The target is DNA gyrase subunit A from a bioreactor metagenome, possibly just one domain of it.

Target sequence: MTDGNQNIIIGTHFGYSVSFDEKDVRDMGRTATGVRGVKLRENDYVVGMDVLKHESEVLIITENGYGKRTAADEYAIKGRGGKGVKTANITEKNGKLVGLTTVSGEEDIMIITDKGVMIRFHADAISQTGRATLGVRLIKLDDDSIVSTMAKVEREEDEEVVAPLNEEVGSEGENSGSEASDAIE

Starting binder: PRIILERNGNRILATDDGYVAEAAGRRFRLTREEAEAILAAAERIRAEAVPENGHVFLNLLILIDPSTLYVALSAPGARPALIRVRRRR

This is the structural model for those sequences.
């Protein structure tokens, strides 16, 4: 059994994650405004937030239909006040982050395109790759379509669940080798 | 109930007798003070944000984890807000 304290992870559009120990978020009466020390890069914004448990995985989805799961251990809590660590190597190929959540393997992921197309994957069918990788192509989108949002939902076994392609392109990522350098930002 | 804030299925609602946060099929009842804090943060972020085509793009994320509510508000150009509401027994 864990001690009941939880870490919160947020993901940003430019492909970063920031983690907090829940104990460091003070309960000032019934309201609190902001978490001190949270910084985002200029014009960045939050696209996902979830509880990060020790044995869970961080799942991300990008604009061009790429995604991955990464073990929570790669997201060890870093000092407050940083701009976060990379949760994906964002390039023109995969596109910016549109969703970040945590999964244990018993969930489904719904993605919704800007054209209103909805696609459902089993979360545990999405490939695991490292924190600062491009991820893998989960689905091939129409040329003028992007993923606009994602949601984590309860797993269902029906014919509308799609098997992700899991097409690897991470070996093209020349910037993916900077695992240690992300901890400074 | 009236929708006060809404983004991609994350909602803050006004009801006959209070306010409710809603996300991922879960609901979390808010006091007036809690709702006002969330709305004040949203108003600040809208005021600080860089408009795109004359429109401010407010991101609202709600996480309900049994007795704790997390609300994240952000927009390009504005400092984000993270609000926690925890129920004590």
């Amino acid at each position: 059994m864990t001690d009941g304290n939880q870490n919160i992870i947020i993901g940003t559009h430019f492909g970063y994650s920031v983690s907090f120990d829940e104990k460091d978020v003070r309960d000032m009466g019934r309201t609190a405004t902001g978490v001190r020390g949270v910084k985002l890069r200029e014009n960045d914004y939050v696209v996902g937030m979830d509880v990060l448990k020790h044995e869970s995985e961080v799942l991300i989805i990008t604009e061009n239909g790429y995604g991955k799961r990464t073990a929570a251990d790669e997201y060890a809590i870093k000092g407050r006040g940083g701009k976060g660590v990379k949760t994906a190597n964002i390039t023109e190929k995969n596109g910016k982050l549109v969703g970040l959540t945590t999964v244990s393997g018993e969930e489904d992921i719904m993605i919704i395109t800007d054209k209103g197309v909805m696609i459902r994957f089993h979360a545990d069918a999405i490939s695991q790759t490292g924190r600062a990788t491009l991820g893998v192509r989960l689905i091939k989108l129409d040329d003028d379509s992007i993923v606009s949002t994602m949601a984590k939902v309860e797993r269902e076994e029906d014919e509308e669940v799609v098997a992700p392609l899991n097409e690897e392109v991470g070996s093209e990522g020349e910037n993916s080798g900077s695992e240690a350098s992300d901890a400074i930002e | 109930p009236r929708i006060i804030l809404e983004r991609n299925g994350n909602r803050i609602l006004a009801t006959d007798d209070g306010y409710v946060a809603e996300a991922a099929g879960r609901r979390f009842r808010l006091t007036r003070e809690e709702a006002e804090a969330i709305l004040a943060a949203a108003e600040r972020i809208r005021a600080e944000a860089v408009p795109e085509n004359g429109h401010v793009f407010l991101n609202l994320l709600i996480l309900i984890d049994p007795s704790t509510l997390y609300v994240a508000l952000s927009a390009p150009g504005a400092r984000p807000a993270l609000i926690r509401v925890r129920r004590r027994r």

Nothing here is measured in a lab: every structure and every outcome is a computed prediction.

## Round 1: R84P

The binder's Arg84, on strand 7, hydrogen-bonds to the backbone of target Glu22 and Val25 and rests against Val25. Is predicted binding weaker or stronger with R84P? Much weaker. No reliable complex emerges, probably because proline cannot donate those bonds and suits a strand poorly. The starting design remains our reference.

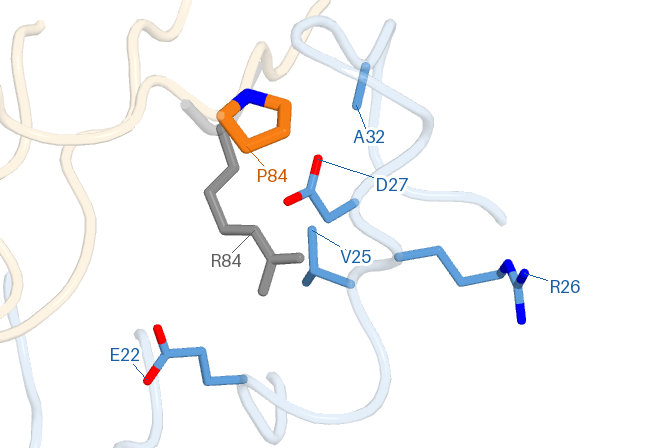
R84P laid onto the earlier pose near target Glu22, Val25 and Asp27, with the old side chain gray, the new one orange and target residues blue. Only one of the repeated predictions is pictured each time, with dashes for its possible hydrogen bonds; some don't hold up in repeat predictions, and the text doesn't count them.

## Round 2: A23V

The binder's Ala23, on strand 3, has no consistent contact with the target. Is A23V deleterious to predicted binding? Yes, severely. The model finds no convincing pose. Contacts do not explain this, though valine might crowd the binder's own fold.

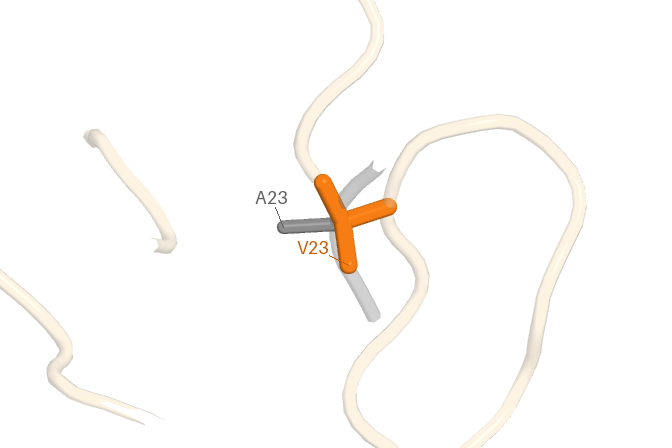
A23V, with no target residue close enough to draw.

## Round 3: S74V

The binder's Ser74, on strand 6, lies against target Tyr45 and Val46 and hydrogen-bonds to the Val46 backbone. Is S74V likely to strengthen binding? No, it is predicted to weaken it greatly, leaving the pose uncertain. Valine lacks the hydroxyl and may be too bulky here.

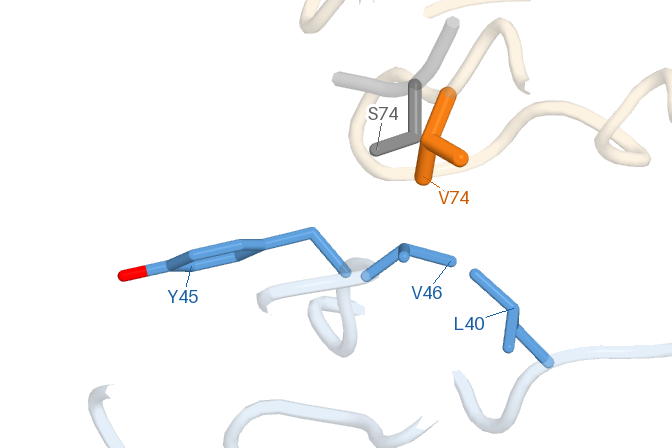
S74V beside target Leu40, Tyr45 and Val46.

## Round 4: I83F

The binder's Ile83, on strand 7, touches target Ala32. Does I83F improve the fit? Yes, predicted binding improves. The ring reaches target Met28, whose flexible, sulfur-bearing side chain is plausibly a good partner for an aromatic face. I83F enters the reference.

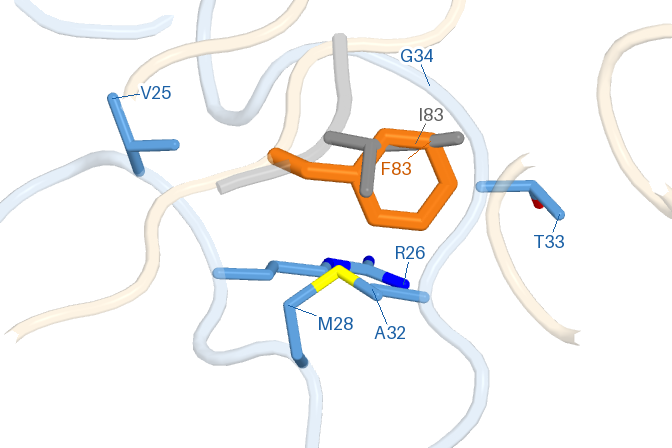
I83F near target Met28 and Ala32.

## Round 5: L82Y and R84M

The binder's Leu82 sits against target Phe20 and Val35, while Arg84 forms salt bridges with target Glu22 and Asp27. True or false: L82Y with R84M costs the binder some binding? False; predicted binding is about the same. Tyr82 meets target Ile10 and Val38, while Met84 touches Glu22 and Val25 and makes a backbone hydrogen bond with Ala32. These contacts may offset the lost salt bridges. Neither mutation is kept.

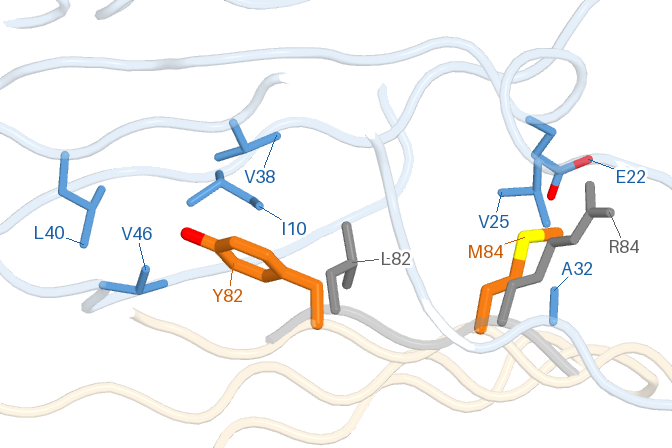
L82Y and R84M among target Ile10, Glu22, Val25, Ala32 and Val38.

## Round 6: P80L and R84K

The binder's Pro80, in a loop, touches target Leu40, and Arg84 still pairs with the two acidic residues. Weaker or stronger with P80L and R84K? Stronger, by prediction. Leu80 only grazes target residues such as Val38 and Leu40. Lys84 keeps both salt bridges and adds hydrogen bonds to the backbone of target Val25 and Met28, while binder Leu61 gains target Met49. Lysine may fit this acidic patch more snugly, but we cannot divide the credit. Both mutations join the reference.

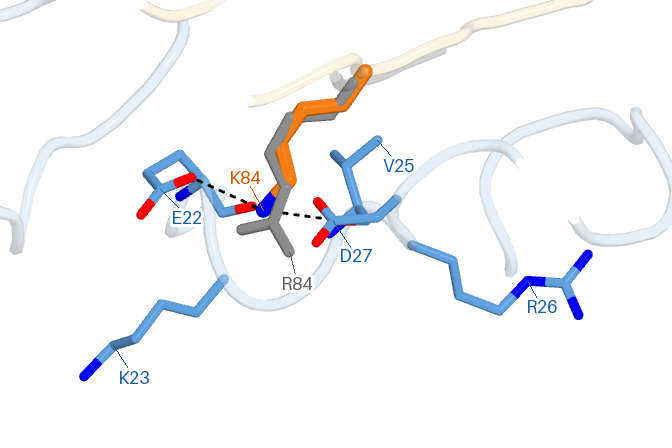
R84K beside target Glu22, Val25, Arg26 and Asp27.

## Round 7: V71K

The binder's Val71, on strand 6, just brushes target Met49. Is V71K deleterious? Yes, the predicted loss is large, with no dependable pose. So faint a contact explains little; perhaps the binder's sheet needs a hydrophobic residue here.

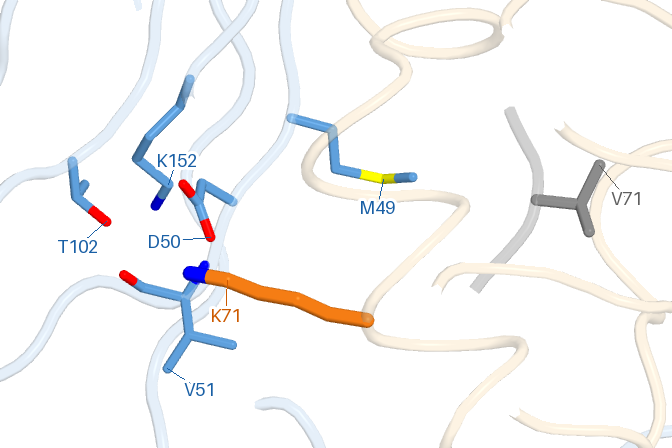
V71K laid onto the earlier pose near target Met49, Asp50 and Val51.

## Round 8: A81L

The binder's Ala81, on strand 7, makes only glancing contact with target Thr33 and Gly34. Is A81L likely to strengthen binding? No, the prediction is weaker binding. Leu81 reaches target Val35, but binder Asn59 and Ser74 both lose target Tyr45. The added bulk seems to disturb the fit elsewhere.

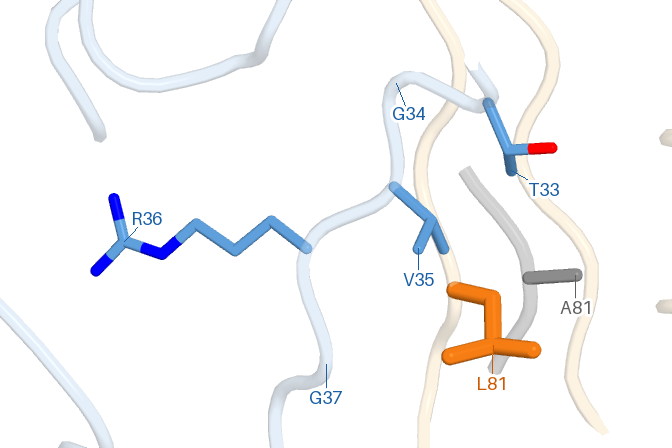
A81L along target Thr33, Gly34 and Val35.

## Round 9: L82R and R86Q

The binder's Leu82 nestles among target Phe20, Val25 and Val35, and Arg86 forms a salt bridge with target Glu22. Do L82R and R86Q improve complementarity? No, predicted binding worsens sharply, and no credible complex forms. A charge enters a greasy patch and an ion pair is removed; either could be responsible.

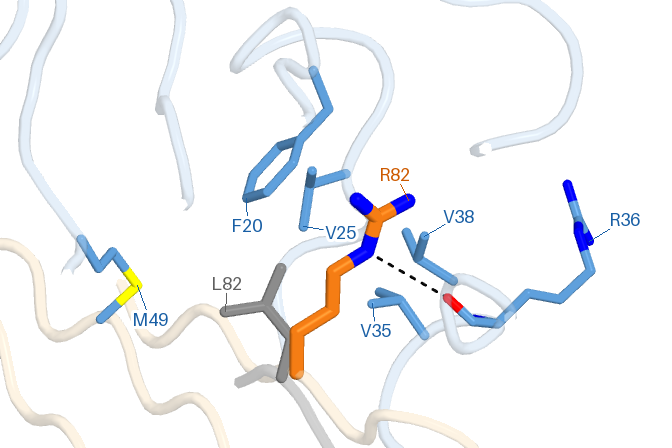
L82R among target Phe20, Val25 and Val35.

## Round 10: N59Y

The binder's Asn59, on strand 5, rests on target Tyr45. True or false: N59Y sacrifices some binding? True, in the model. Tyr59 still touches Tyr45, but the pose shifts, and despite gains around binder Leu80, Leu63, Asp65 and Ser74 each lose a contact. The ring probably needs more room than the original pose allows.

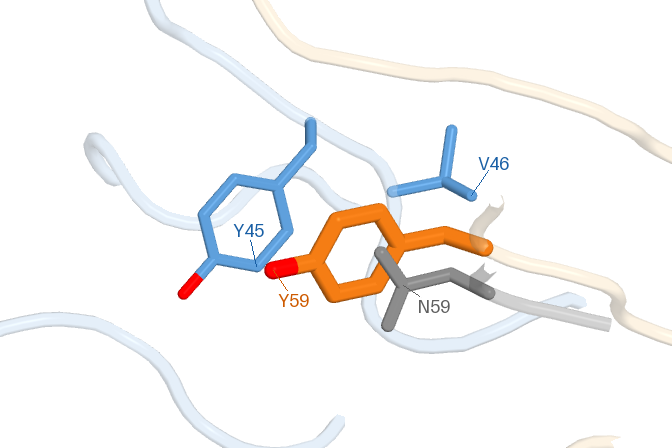
N59Y beside target Tyr45 and Val46.

## Round 11: S74Y

We return to the binder's Ser74, with its hold on target Tyr45 and Val46. Weaker or stronger with S74Y? Far weaker, the model predicts. Tyr74 keeps a hydrogen bond to the Val46 backbone and reaches target Leu40, yet strand 5 loses contacts with target Tyr45, Val47 and Val51. Taken with valine, this suggests that the position needs a small side chain.

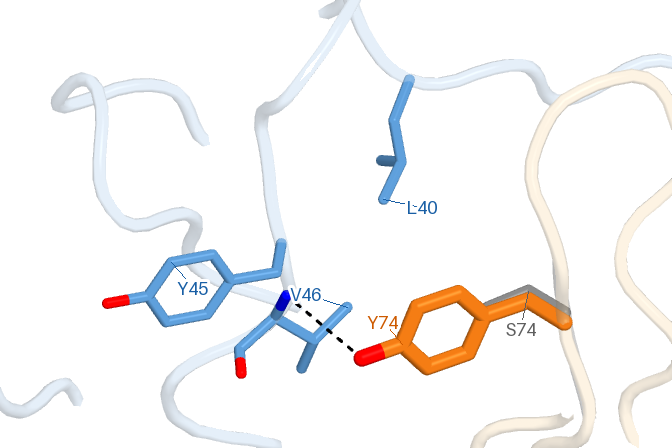
S74Y near target Leu40, Tyr45 and Val46, with the old binder laid onto the new pose.

## Round 12: L82V

The binder's Leu82 contacts target Phe20, Val25 and Val35. Is the shorter side chain of L82V deleterious? Yes, predicted binding falls steeply. Val82 still touches Phe20 and Val25 but trades its packing against Val35 for a backbone hydrogen bond, and binder Asp65 and Ser74 lose contacts. Since tyrosine is tolerated alongside R84M, the patch seems to want a larger uncharged residue.

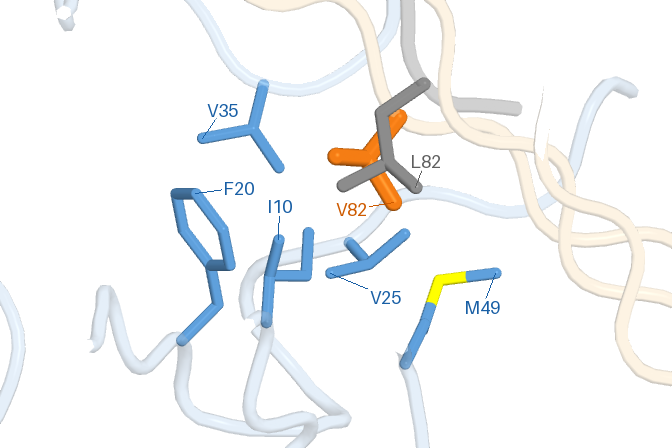
L82V among target Phe20, Val25 and Val35.

## Round 13: A81I

The binder's Ala81 skims target Thr33 and Gly34. Is A81I likely to strengthen binding? No, it is expected to weaken it. Ile81 presses on Gly34, binder Phe83 loses target Ala32, and binder Arg79 comes close to the like charge of target Arg36. As with leucine, there appears to be little space against this loop.

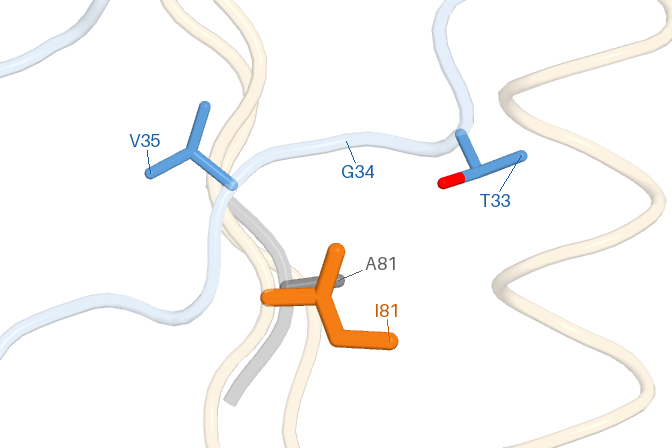
A81I against target Thr33, Gly34 and Val35.

## Round 14: Y70S

The binder's Tyr70, on strand 6, covers target Ile8, Glu22 and Met49 and hydrogen-bonds to Glu22. Does Y70S improve the fit? No, predicted binding is far worse, with no trustworthy pose. Serine keeps a hydroxyl but presumably can neither reach Glu22 nor replace the ring's packing.

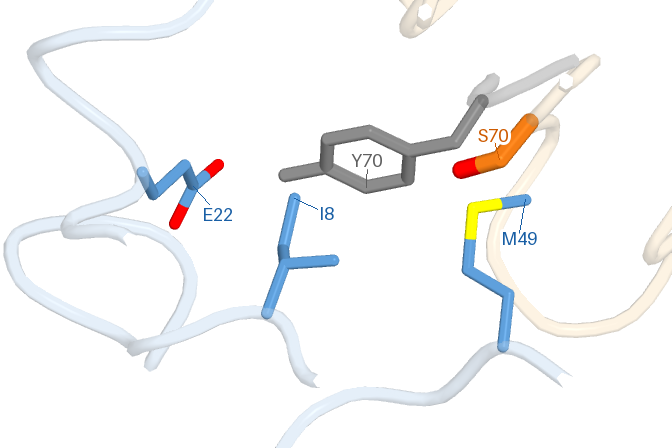
Y70S near target Ile8, Glu22 and Met49.

## Round 15: L61F and L63F

On strand 5, the binder's Leu61 lies along target Val46 through Met49, and Leu63 touches Met49 and Asp50. True or false: L61F with L63F gives up binding? True, and the predicted loss is large. Phe61 keeps the same neighbors, but Phe63 makes only faint contact, and binder Asp65, Ser74 and Lys84 each lose an interaction. Two rings may hold the surfaces apart, though we cannot blame either alone.

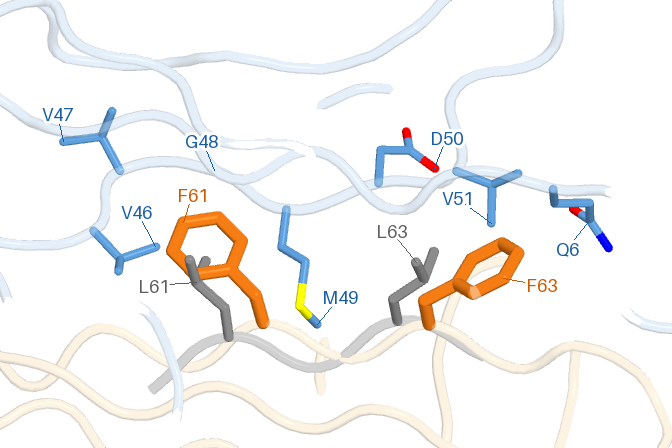
L61F and L63F along target Val46 through Val51.

## Round 16: L61H

The binder's Leu61 spans target Val46, Val47, Gly48 and Met49. Weaker or stronger with L61H? Stronger, as computed. His61 keeps those contacts and hydrogen-bonds to the Val47 backbone, while binder Leu63, Gly77 and Leu80 each gain a contact. Histidine likely suits this stretch because it can both cover it and satisfy an exposed backbone group. L61H enters the reference.

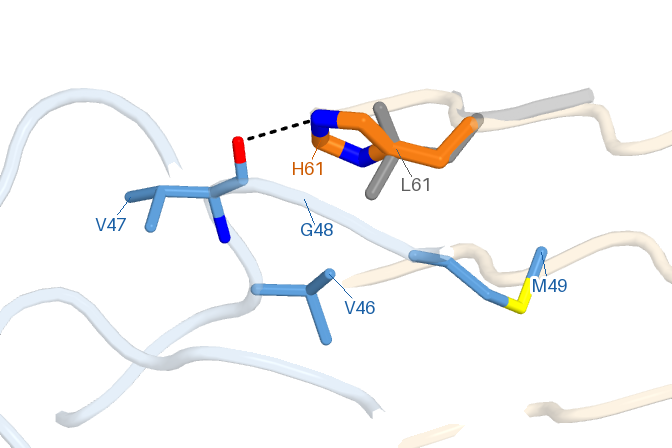
L61H along target Val46, Val47, Gly48 and Met49.

## Round 17: K84W

The binder's Lys84 forms salt bridges with target Glu22 and Asp27 and hydrogen-bonds to the nearby backbone. Is K84W deleterious? Yes, predicted binding drops. Trp84 instead meets target Met28, Thr33 and Gly34 and hydrogen-bonds to the Ala32 backbone. The pose shifts, costing binder Leu63, Asp65 and Pro76 contacts. Because methionine is tolerated alongside L82Y, rigid bulk may matter as much as lost charge.

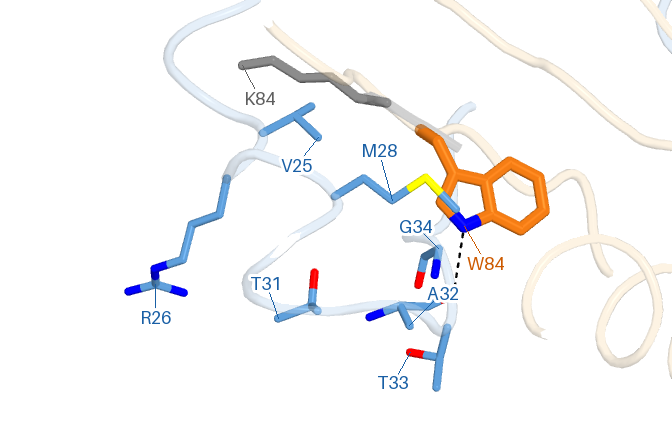
K84W near target Met28, Ala32, Thr33 and Gly34.

## Round 18: E34Y

The binder's Glu34, on helix 1, touches target Met28. Is E34Y likely to strengthen binding? No, it is predicted to be about neutral. Tyr34 touches the same residue and apparently adds little, so the reference keeps glutamate.

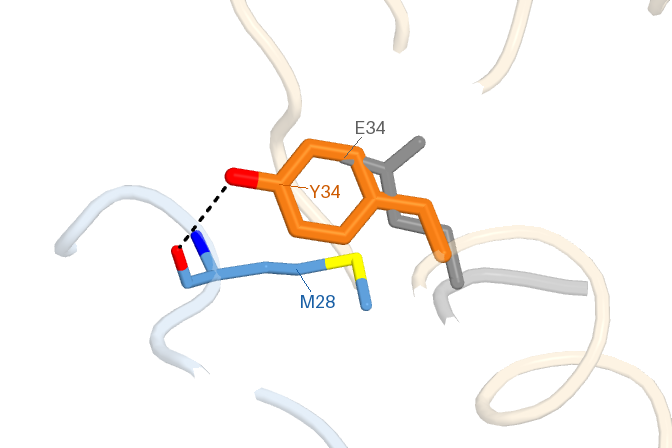
E34Y beside target Met28.

## What the target wants

The best design carries L61H, P80L, I83F and R84K. Its interface is modelled with confidence, and its predicted binding is far better than at the start.

Final binder: PRIILERNGNRILATDDGYVAEAAGRRFRLTREEAEAILAAAERIRAEAVPENGHVFLNLHILIDPSTLYVALSAPGARLALFKVRRRR

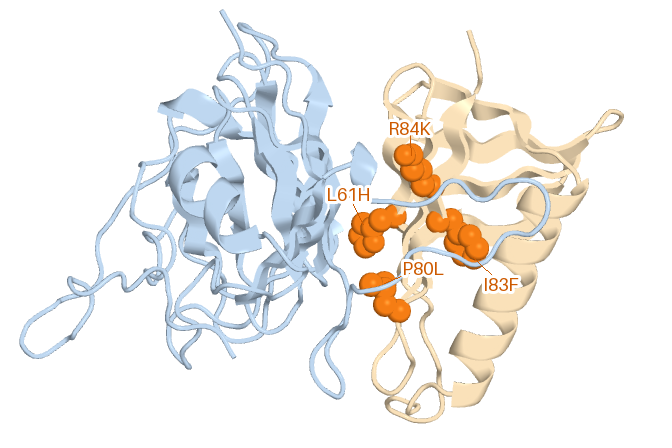
The final complex, with the target pale blue, the binder pale orange and the side chains that differ from the start as orange spheres.

The predictions favor an interface carried mainly by the binder's strands 5 to 7. Along target Tyr45 to Met49, they favor side chains that both pack and hydrogen-bond to the backbone: histidine at binder position 61 and a small serine at 74. Binder Tyr70 covers target Ile8, Phe20, Glu22 and Met49 and seems to need its ring.

On strand 7, they favor leucine at 82 against target Ile10, Phe20 and Val35, and phenylalanine at 83 against target Met28 and Ala32. A long, flexible side chain suits 84, with lysine pairing with target Glu22 and Asp27 in the best design. Binder Leu80 and Arg86 add contacts, though neither is tested alone.

The predictions argue against extra bulk at binder positions 59, 74 and 81, paired phenylalanines at 61 and 63, smaller residues at 70 or 82, arginine at 82 together with glutamine at 86, and proline or tryptophan at 84. They also favor leaving binder Ala23 and Val71 alone, although these make little or no contact with the target.